Researcher: The target is a bacterial PilT protein domain-containing protein: MLVLDTDHLSLLERPESAERRRLVKRLNQAAGETVVTTIVSYEEQSRGWLAYVARARSKTEQIDAYRRLARHLDAYRSLTVLDFDERAFAEYDRLRKSGVRIGTLDLKIAAIVLAQDGKLLSRNLADFGQVAGLMVEDWLT

The starting design is a 74-residue minibinder: MTREERIELAKEIASYLEYDSTFMSEKNVRRFVRDLAEFYGKGQVELILKEVEKFKPSKRRARALKVAKEELAK

Structure prediction before any mutation:
């Protein structure tokens, strides 16, 4: 099971680029693996697009903001999204009490991945490397 | 790339620089610009960023654009 962190997921949603092509190629080569994301990445990205909706004032801006929100919804309808459930909370609470010093959203992502015994794909190896037992790789290199 | 394609790409980039959480990080903005330059060429990215500048100014996008231009000039 490969779990996309927000940075990997965002890259897949953006226009074509060299890093995006390399990531797609690597994911295709791992076709036997289930590729998923987390509800925490959905939360993080949703905050951005909802802020766009809230700030849009002109006719053109409002139409574009809702189009982007709809694209965001459609992208997640095609994804398997891991939940922040009781097992994930137990891992989160354990990590928080252990003194791991990373951001709250990243800590919740790590907890979900640990609860599912998955491999996290993230650019943030420095922060996630602090989480004992977490399998993390950067596929954007 | 056509002028129309460049304008459409600039529109997408303007919204990502403003609303995509990954671009809160200056490091990620620099990586994004290097990635675009590798794919489209430095000259094309300069033209794309000029189109992005035509959008309504904001503090977040202006800061990201400053970082992007610095990286592109290297």
């Amino acid at each position: 099971m490969l779990v996309l962190d927000t940075d990997h997921l965002s890259l897949l949603e953006r226009p074509e680029s060299a890093e995006r092509r390399r990531l797609v190629k690597r994911l295709n080569q791992a076709a036997g693996e289930t590729v998923v994301t987390t509800i925490v990445s959905y939360e993080e990205q949703s905050r951005g697009w909802l802020a766009y909706v809230a700030r849009a004032r002109s006719k053109t801006e409002q139409i574009d903001a809702y189009r982007r929100l709809a694209r965001h919804l459609d992208a997640y309808r095609s994804l398997t999204v891991l939940d922040f459930d009781e097992r994930a909370f137990a891992e989160y609470d354990r990590l928080r009490k252990s003194g791991v010093r990373i951001g709250t959203l990243d800590l919740k992502i790590a907890a979900i991945v640990l609860a599912q015994d998955g491999k996290l794909l993230s650019r943030n190896l420095a922060d996630f490397g602090q989480v004992a037992g977490l399998m993390v790789e950067d596929w954007l290199t | 790339m056509t002028r129309e394609e460049r304008i459409e790409l600039a529109k997408e980039i303007a919204s990502y620089l403003e609303y995509d959480s990954t671009f809160m990080s200056e490091k990620n903005v620099r990586r994004f610009v290097r990635d675009l330059a590798e794919f489209y060429g430095k000259g094309q990215v300069e033209l794309i960023l000029k189109e992005v500048e035509k959008f309504k100014p904001s503090k977040r996008r202006a800061r990201a654009l400053k970082v992007a231009k610095e990286e592109l000039a290297k």

Where do they meet?

Modeller: The binder's first two helices and their connecting loop cover the target's Arg14 to Ser17 loop and nearby helices, which carry Trp49, Tyr52 and several arginines. All structures and outcomes here are computed, not measured.

Researcher: Would tyrosine in place of Phe39 be preferred over the starting design?

Modeller: No, neither is predicted to bind better. Both rings, on the second helix, rest against target Glu16, Ser17 and Arg21. Tyrosine also reaches Ala18, without evident benefit, so phenylalanine stays.

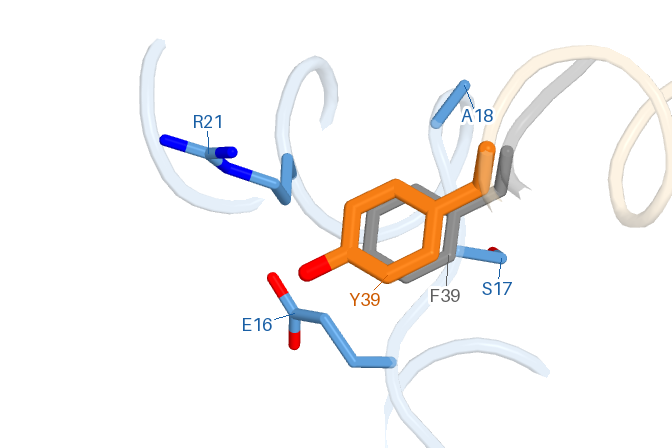
Tyrosine replaces Phe39 near target Glu16, Ser17, Ala18 and Arg21, with the old side chain gray, the new orange and the target blue. In every panel, a dashed line is a polar contact in that particular model; only those that persist from model to model count as bonds in the text.

Researcher: Is glutamine in place of Asp20 better, worse or equivalent?

Modeller: Far worse, by prediction. This loop aspartate forms a salt bridge with target Arg14. With neutral glutamine the binder cannot be placed reliably, suggesting that the charge pair anchors the loop.

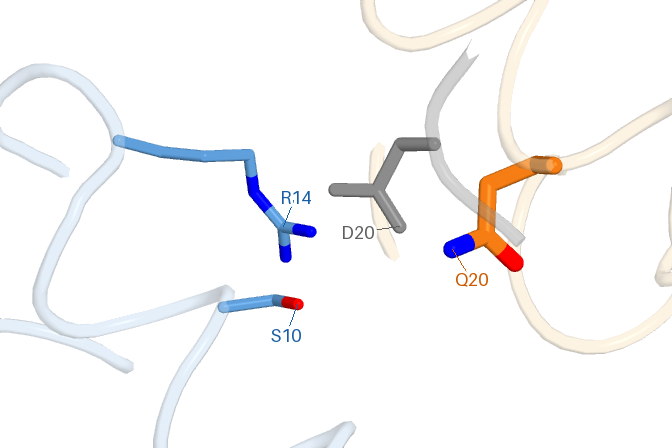
Glutamine replaces Asp20 near target Ser10 and Arg14, overlaid on the earlier pose.

Researcher: With leucine in place of Phe23, is binding more or less avid?

Modeller: Much more avid, the model suggests. Either loop residue touches target Arg14, but now the binder's Phe32 does too. Perhaps the smaller leucine lets both settle around the arginine. This becomes the best design so far.

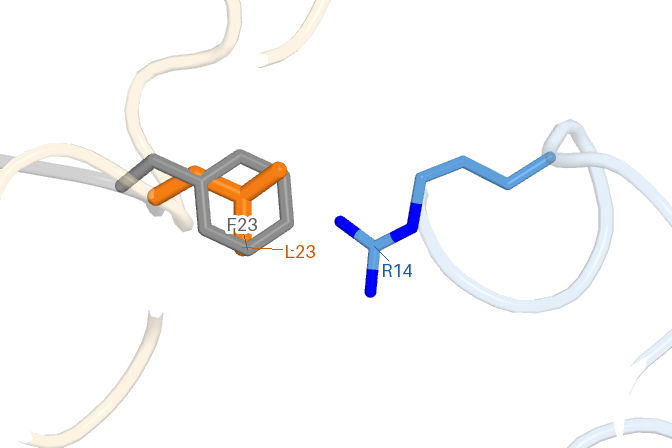
Leucine replaces Phe23 beside target Arg14.

Researcher: Does phenylalanine in place of Leu9, with arginine in place of Leu36, reduce affinity?

Modeller: Yes, predicted affinity falls sharply. Leu9, on the first helix, lies against target Pro15, while Leu36, on the second, grazes target Glu16 and Ser17. The variant has no dependable pose, and either larger side chain could be responsible.

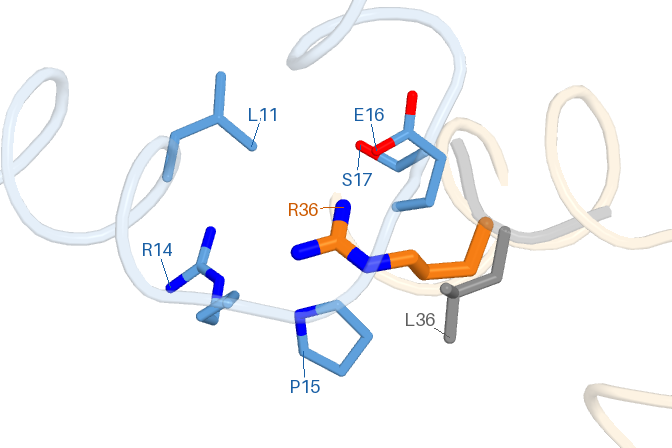
Arginine replaces Leu36 near target Pro15, Glu16 and Ser17, overlaid on the earlier pose.

Researcher: Would methionine in place of Leu9, plus leucine in place of Glu18, be preferred?

Modeller: No, the best design so far is predicted to bind far better. Methionine only brushes target Pro15, and the first helix loses Glu18's salt bridge to target Arg55. The binder's Arg31 also loses its bonds to target Glu19 and Leu140. The two replacements' effects cannot be separated.

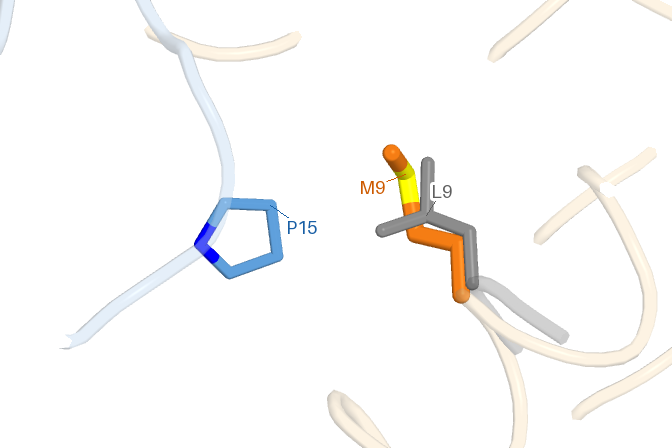
Methionine replaces Leu9 beside target Pro15.

Researcher: How do you rate glutamine in place of Asp20 together with methionine in place of Phe39?

Modeller: As a far worse binder in the model, with no reliable placement. It gives up the charge facing target Arg14 and the ring against target Glu16 to Ala18. The glutamine already did badly alone, so this says little about methionine.

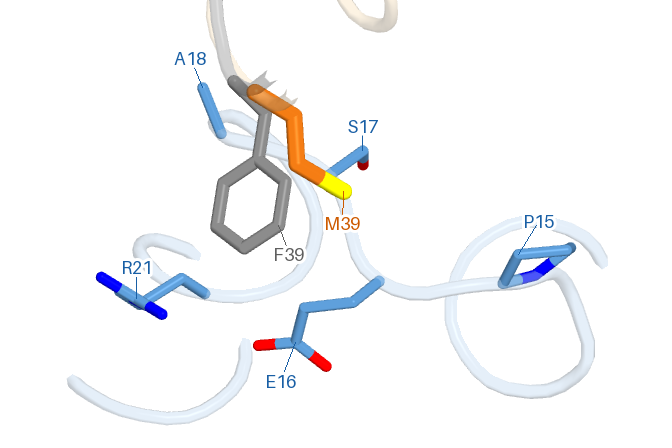
Methionine replaces Phe39 near target Glu16, Ser17, Ala18 and Arg21, overlaid on the earlier pose.

Researcher: Does glutamate in place of Arg31 make binding more or less avid?

Modeller: Less avid, as modelled. Arg31, on the second helix, sits near the like charge of target Arg123, and glutamate turns that into a salt bridge. But it gives up a salt bridge to target Glu19 and a hydrogen bond to target Leu140's backbone, which together seem worth more.

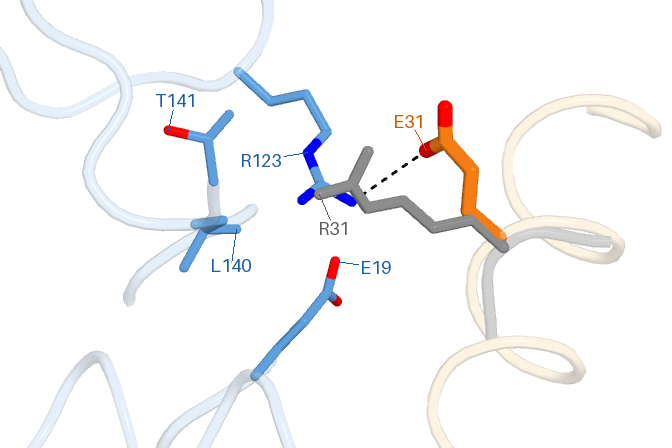
Glutamate replaces Arg31 among target Glu19, Arg123, Leu140 and Thr141.

Researcher: Does tyrosine in place of Glu12 lower affinity?

Modeller: Yes, a steep drop is predicted. From the first helix, Glu12 pairs with target Arg67, Arg68 and Arg71. Tyrosine leaves the pose uncertain, probably because a neutral ring cannot balance that positive cluster.

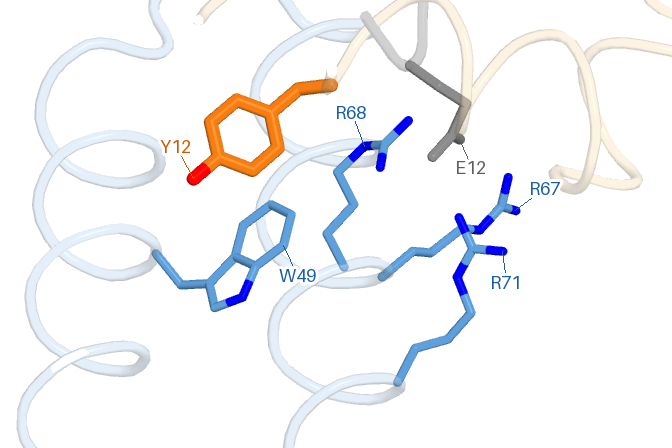
Tyrosine replaces Glu12 near target Trp49, Arg67, Arg68 and Arg71.

Researcher: Would arginine in place of Lys11 be favored?

Modeller: No, it is expected to bind far worse, and no convincing pose emerges. Lys11, on the first helix, hardly reaches target Arg68, and the replacement keeps its charge, so the contacts do not explain this.

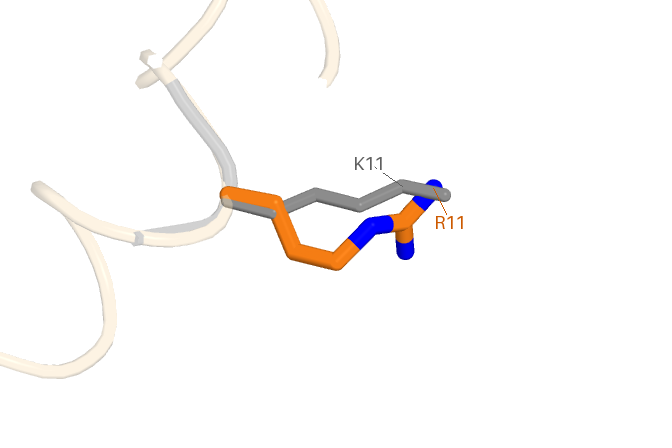
Arginine replaces Lys11, overlaid on the earlier pose, with no target residue close enough to draw.

Researcher: Is phenylalanine in place of Tyr16 better, worse or equivalent?

Modeller: Better, by prediction, and it is carried forward. This first-helix ring loses its hydrogen bond to target Glu13's backbone but keeps touching target Arg14, Pro15 and Trp49, and now rests against Glu13 and Arg68. The binder's Asp20 also gains a hydrogen bond to target Ser10. Close packing apparently matters more here than the hydroxyl.

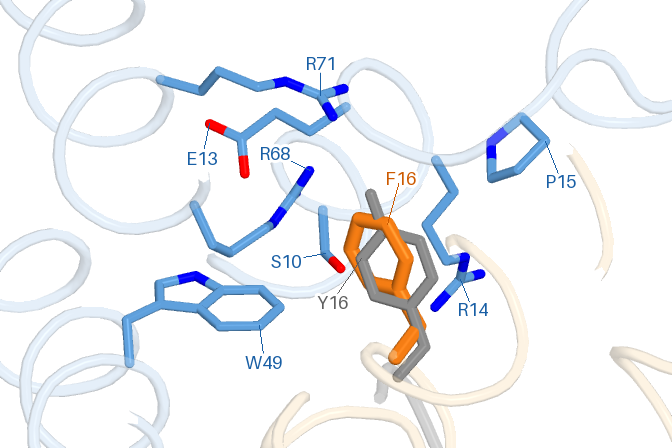
Phenylalanine replaces Tyr16 among target Glu13, Arg14, Pro15, Trp49 and Arg68.

Researcher: With valine in place of Asn28, is binding more or less avid?

Modeller: Far less avid, the model suggests, and the placement becomes doubtful. Asn28, on the second helix, hydrogen-bonds to target Arg123. Valine's side chain cannot, which may explain the loss.

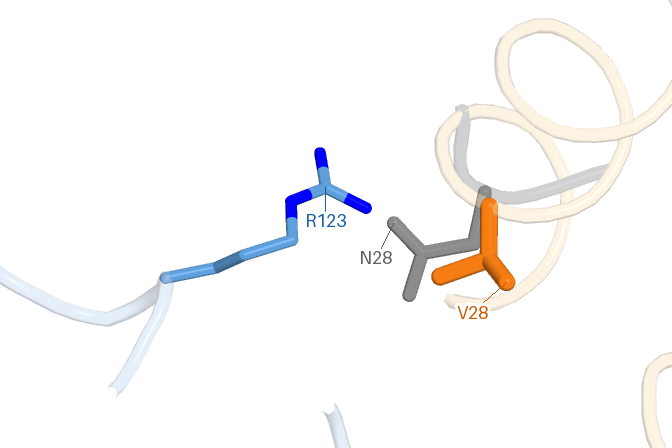
Valine replaces Asn28 near target Arg123, overlaid on the earlier pose.

Researcher: Does phenylalanine in place of Ser15 reduce affinity?

Modeller: No, predicted affinity increases. This first-helix serine only skims target Trp49, Tyr52 and Arg68, whereas the ring nestles against all three. Filling that aromatic patch seems to outweigh two lost contacts, binder Glu12 with target Arg67 and binder Tyr19 with target Trp49. The replacement is kept.

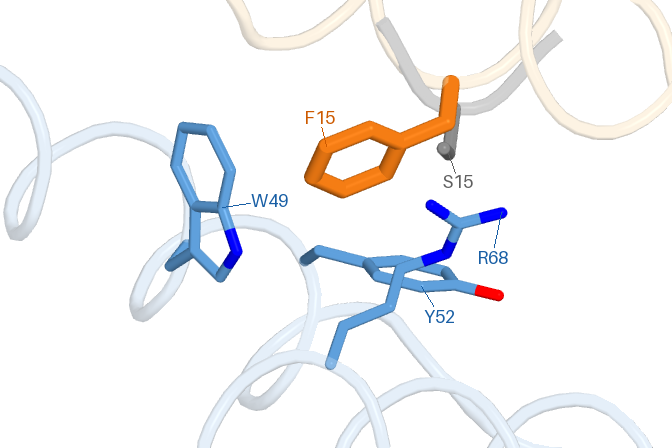
Phenylalanine replaces Ser15 beside target Trp49, Tyr52 and Arg68.

Researcher: Would glutamate in place of both Asp35 and Phe39 be preferred?

Modeller: No, the best design so far is predicted to bind much better. The glutamates on the second helix gain salt bridges to target Arg22 and Arg21, respectively. However, Asp35's hydrogen bonds to target Ser17 and the Ala18 backbone disappear, and position 39 trades its ring for a negative charge near target Glu16. Either change could outweigh the gains.

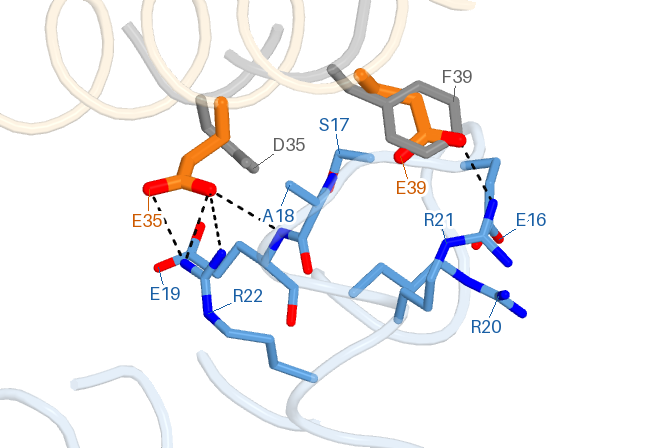
Glutamates replace Asp35 and Phe39 along target Glu16 to Arg22.

Researcher: How do you rate threonine in place of Phe15, with valine in place of Ala64?

Modeller: Worse, as computed. Threonine keeps the ring's three partners and hydrogen-bonds to target Arg68, but the binder's Ser21 loses its hydrogen bond to target Glu44. Position 64, on the fourth helix, makes no lasting target contact either way. Losing the ring is the likelier cause, though valine is not tested alone.

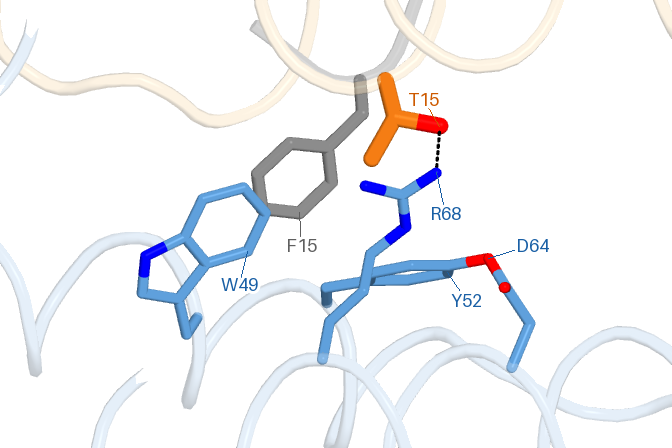
Threonine replaces Phe15 near target Trp49, Tyr52, Asp64 and Arg68.

Researcher: With glutamine in place of Thr22 and arginine in place of Asp35, is binding more or less avid?

Modeller: Much less avid, by prediction, with no trustworthy pose. In the loop, Thr22 touches target Thr6 and Asp7 and hydrogen-bonds to Arg14. Asp35 accepts hydrogen bonds from target Ser17 to Glu19, a role ill suited to arginine. Either replacement might be responsible.

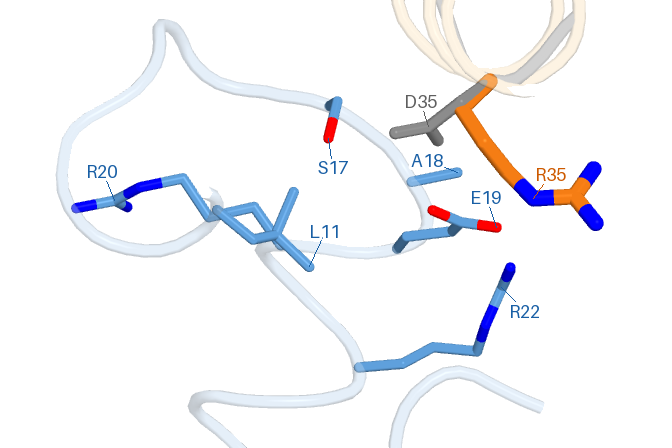
Arginine replaces Asp35 near target Ser17, Ala18 and Glu19, overlaid on the earlier pose.

Researcher: Does glutamate in place of Met24 weaken binding?

Modeller: No, predicted affinity holds about steady. Neither side chain at this loop position makes a consistent target contact, and methionine stays.

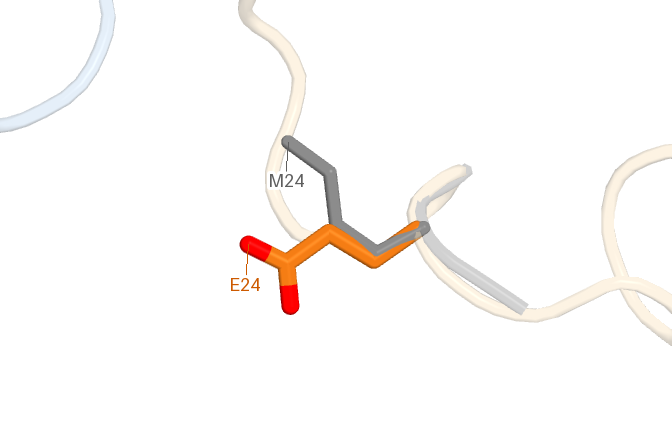
Glutamate replaces Met24, with no target residue close enough to draw.

Researcher: Would tryptophan in place of Phe16, plus tyrosine in place of Phe32, be preferred?

Modeller: Yes, it is predicted to bind better, and both are kept. Tryptophan retains target Glu13, Arg14 and Trp49, gives up Pro15 and reaches Ser10. Tyrosine, on the second helix, leans on target Arg14 as phenylalanine did. The broader tryptophan may fill the space better, but neither replacement can be credited alone.

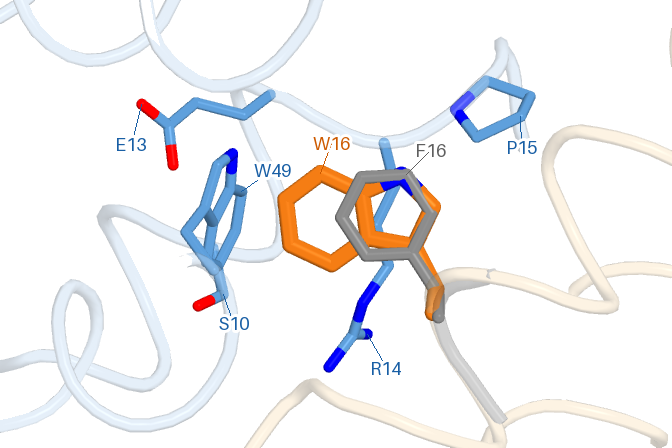
Tryptophan replaces Phe16 among target Ser10, Glu13, Arg14, Pro15 and Trp49.

Researcher: Which design is best overall?

Modeller: That last variant, carrying Phe15, Trp16, Leu23 and Tyr32. Its interface is confidently modelled, and it is predicted to bind far better than the starting design.

Its sequence is: MTREERIELAKEIAFWLEYDSTLMSEKNVRRYVRDLAEFYGKGQVELILKEVEKFKPSKRRARALKVAKEELAK

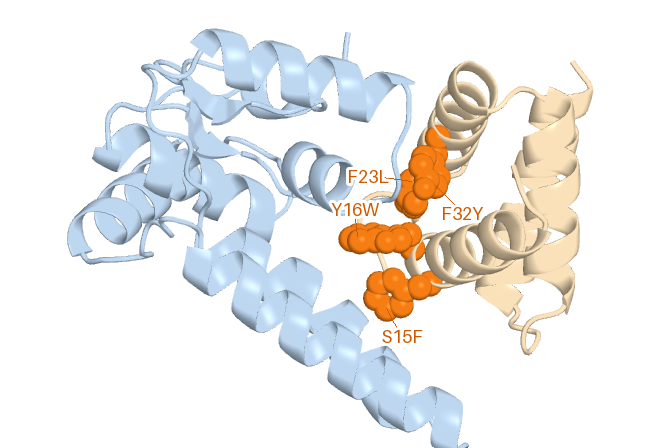
The final complex shows the target in pale blue, the binder in pale orange and the changed side chains as orange spheres.

Researcher: What does this target want from a binder?

Modeller: The predictions favor aromatic rings at binder positions 15 and 16, against target Trp49 and its surroundings. They favor enclosing target Arg14 with Asp20, leucine at 23 and a ring at 32. Glu12 suits the positive patch around target Arg68, while Arg31 and Asn28 suit the region around target Glu19 and Arg123. Position 39 accepts phenylalanine or tyrosine. Leu9, Glu18, Thr22, Asp35 and Leu36 also seem worth keeping, though they were changed only in paired replacements.

The predictions argue against removing the charge at 12 or 20, putting arginine at 11, or trading existing hydrogen bonds and packing for new salt bridges.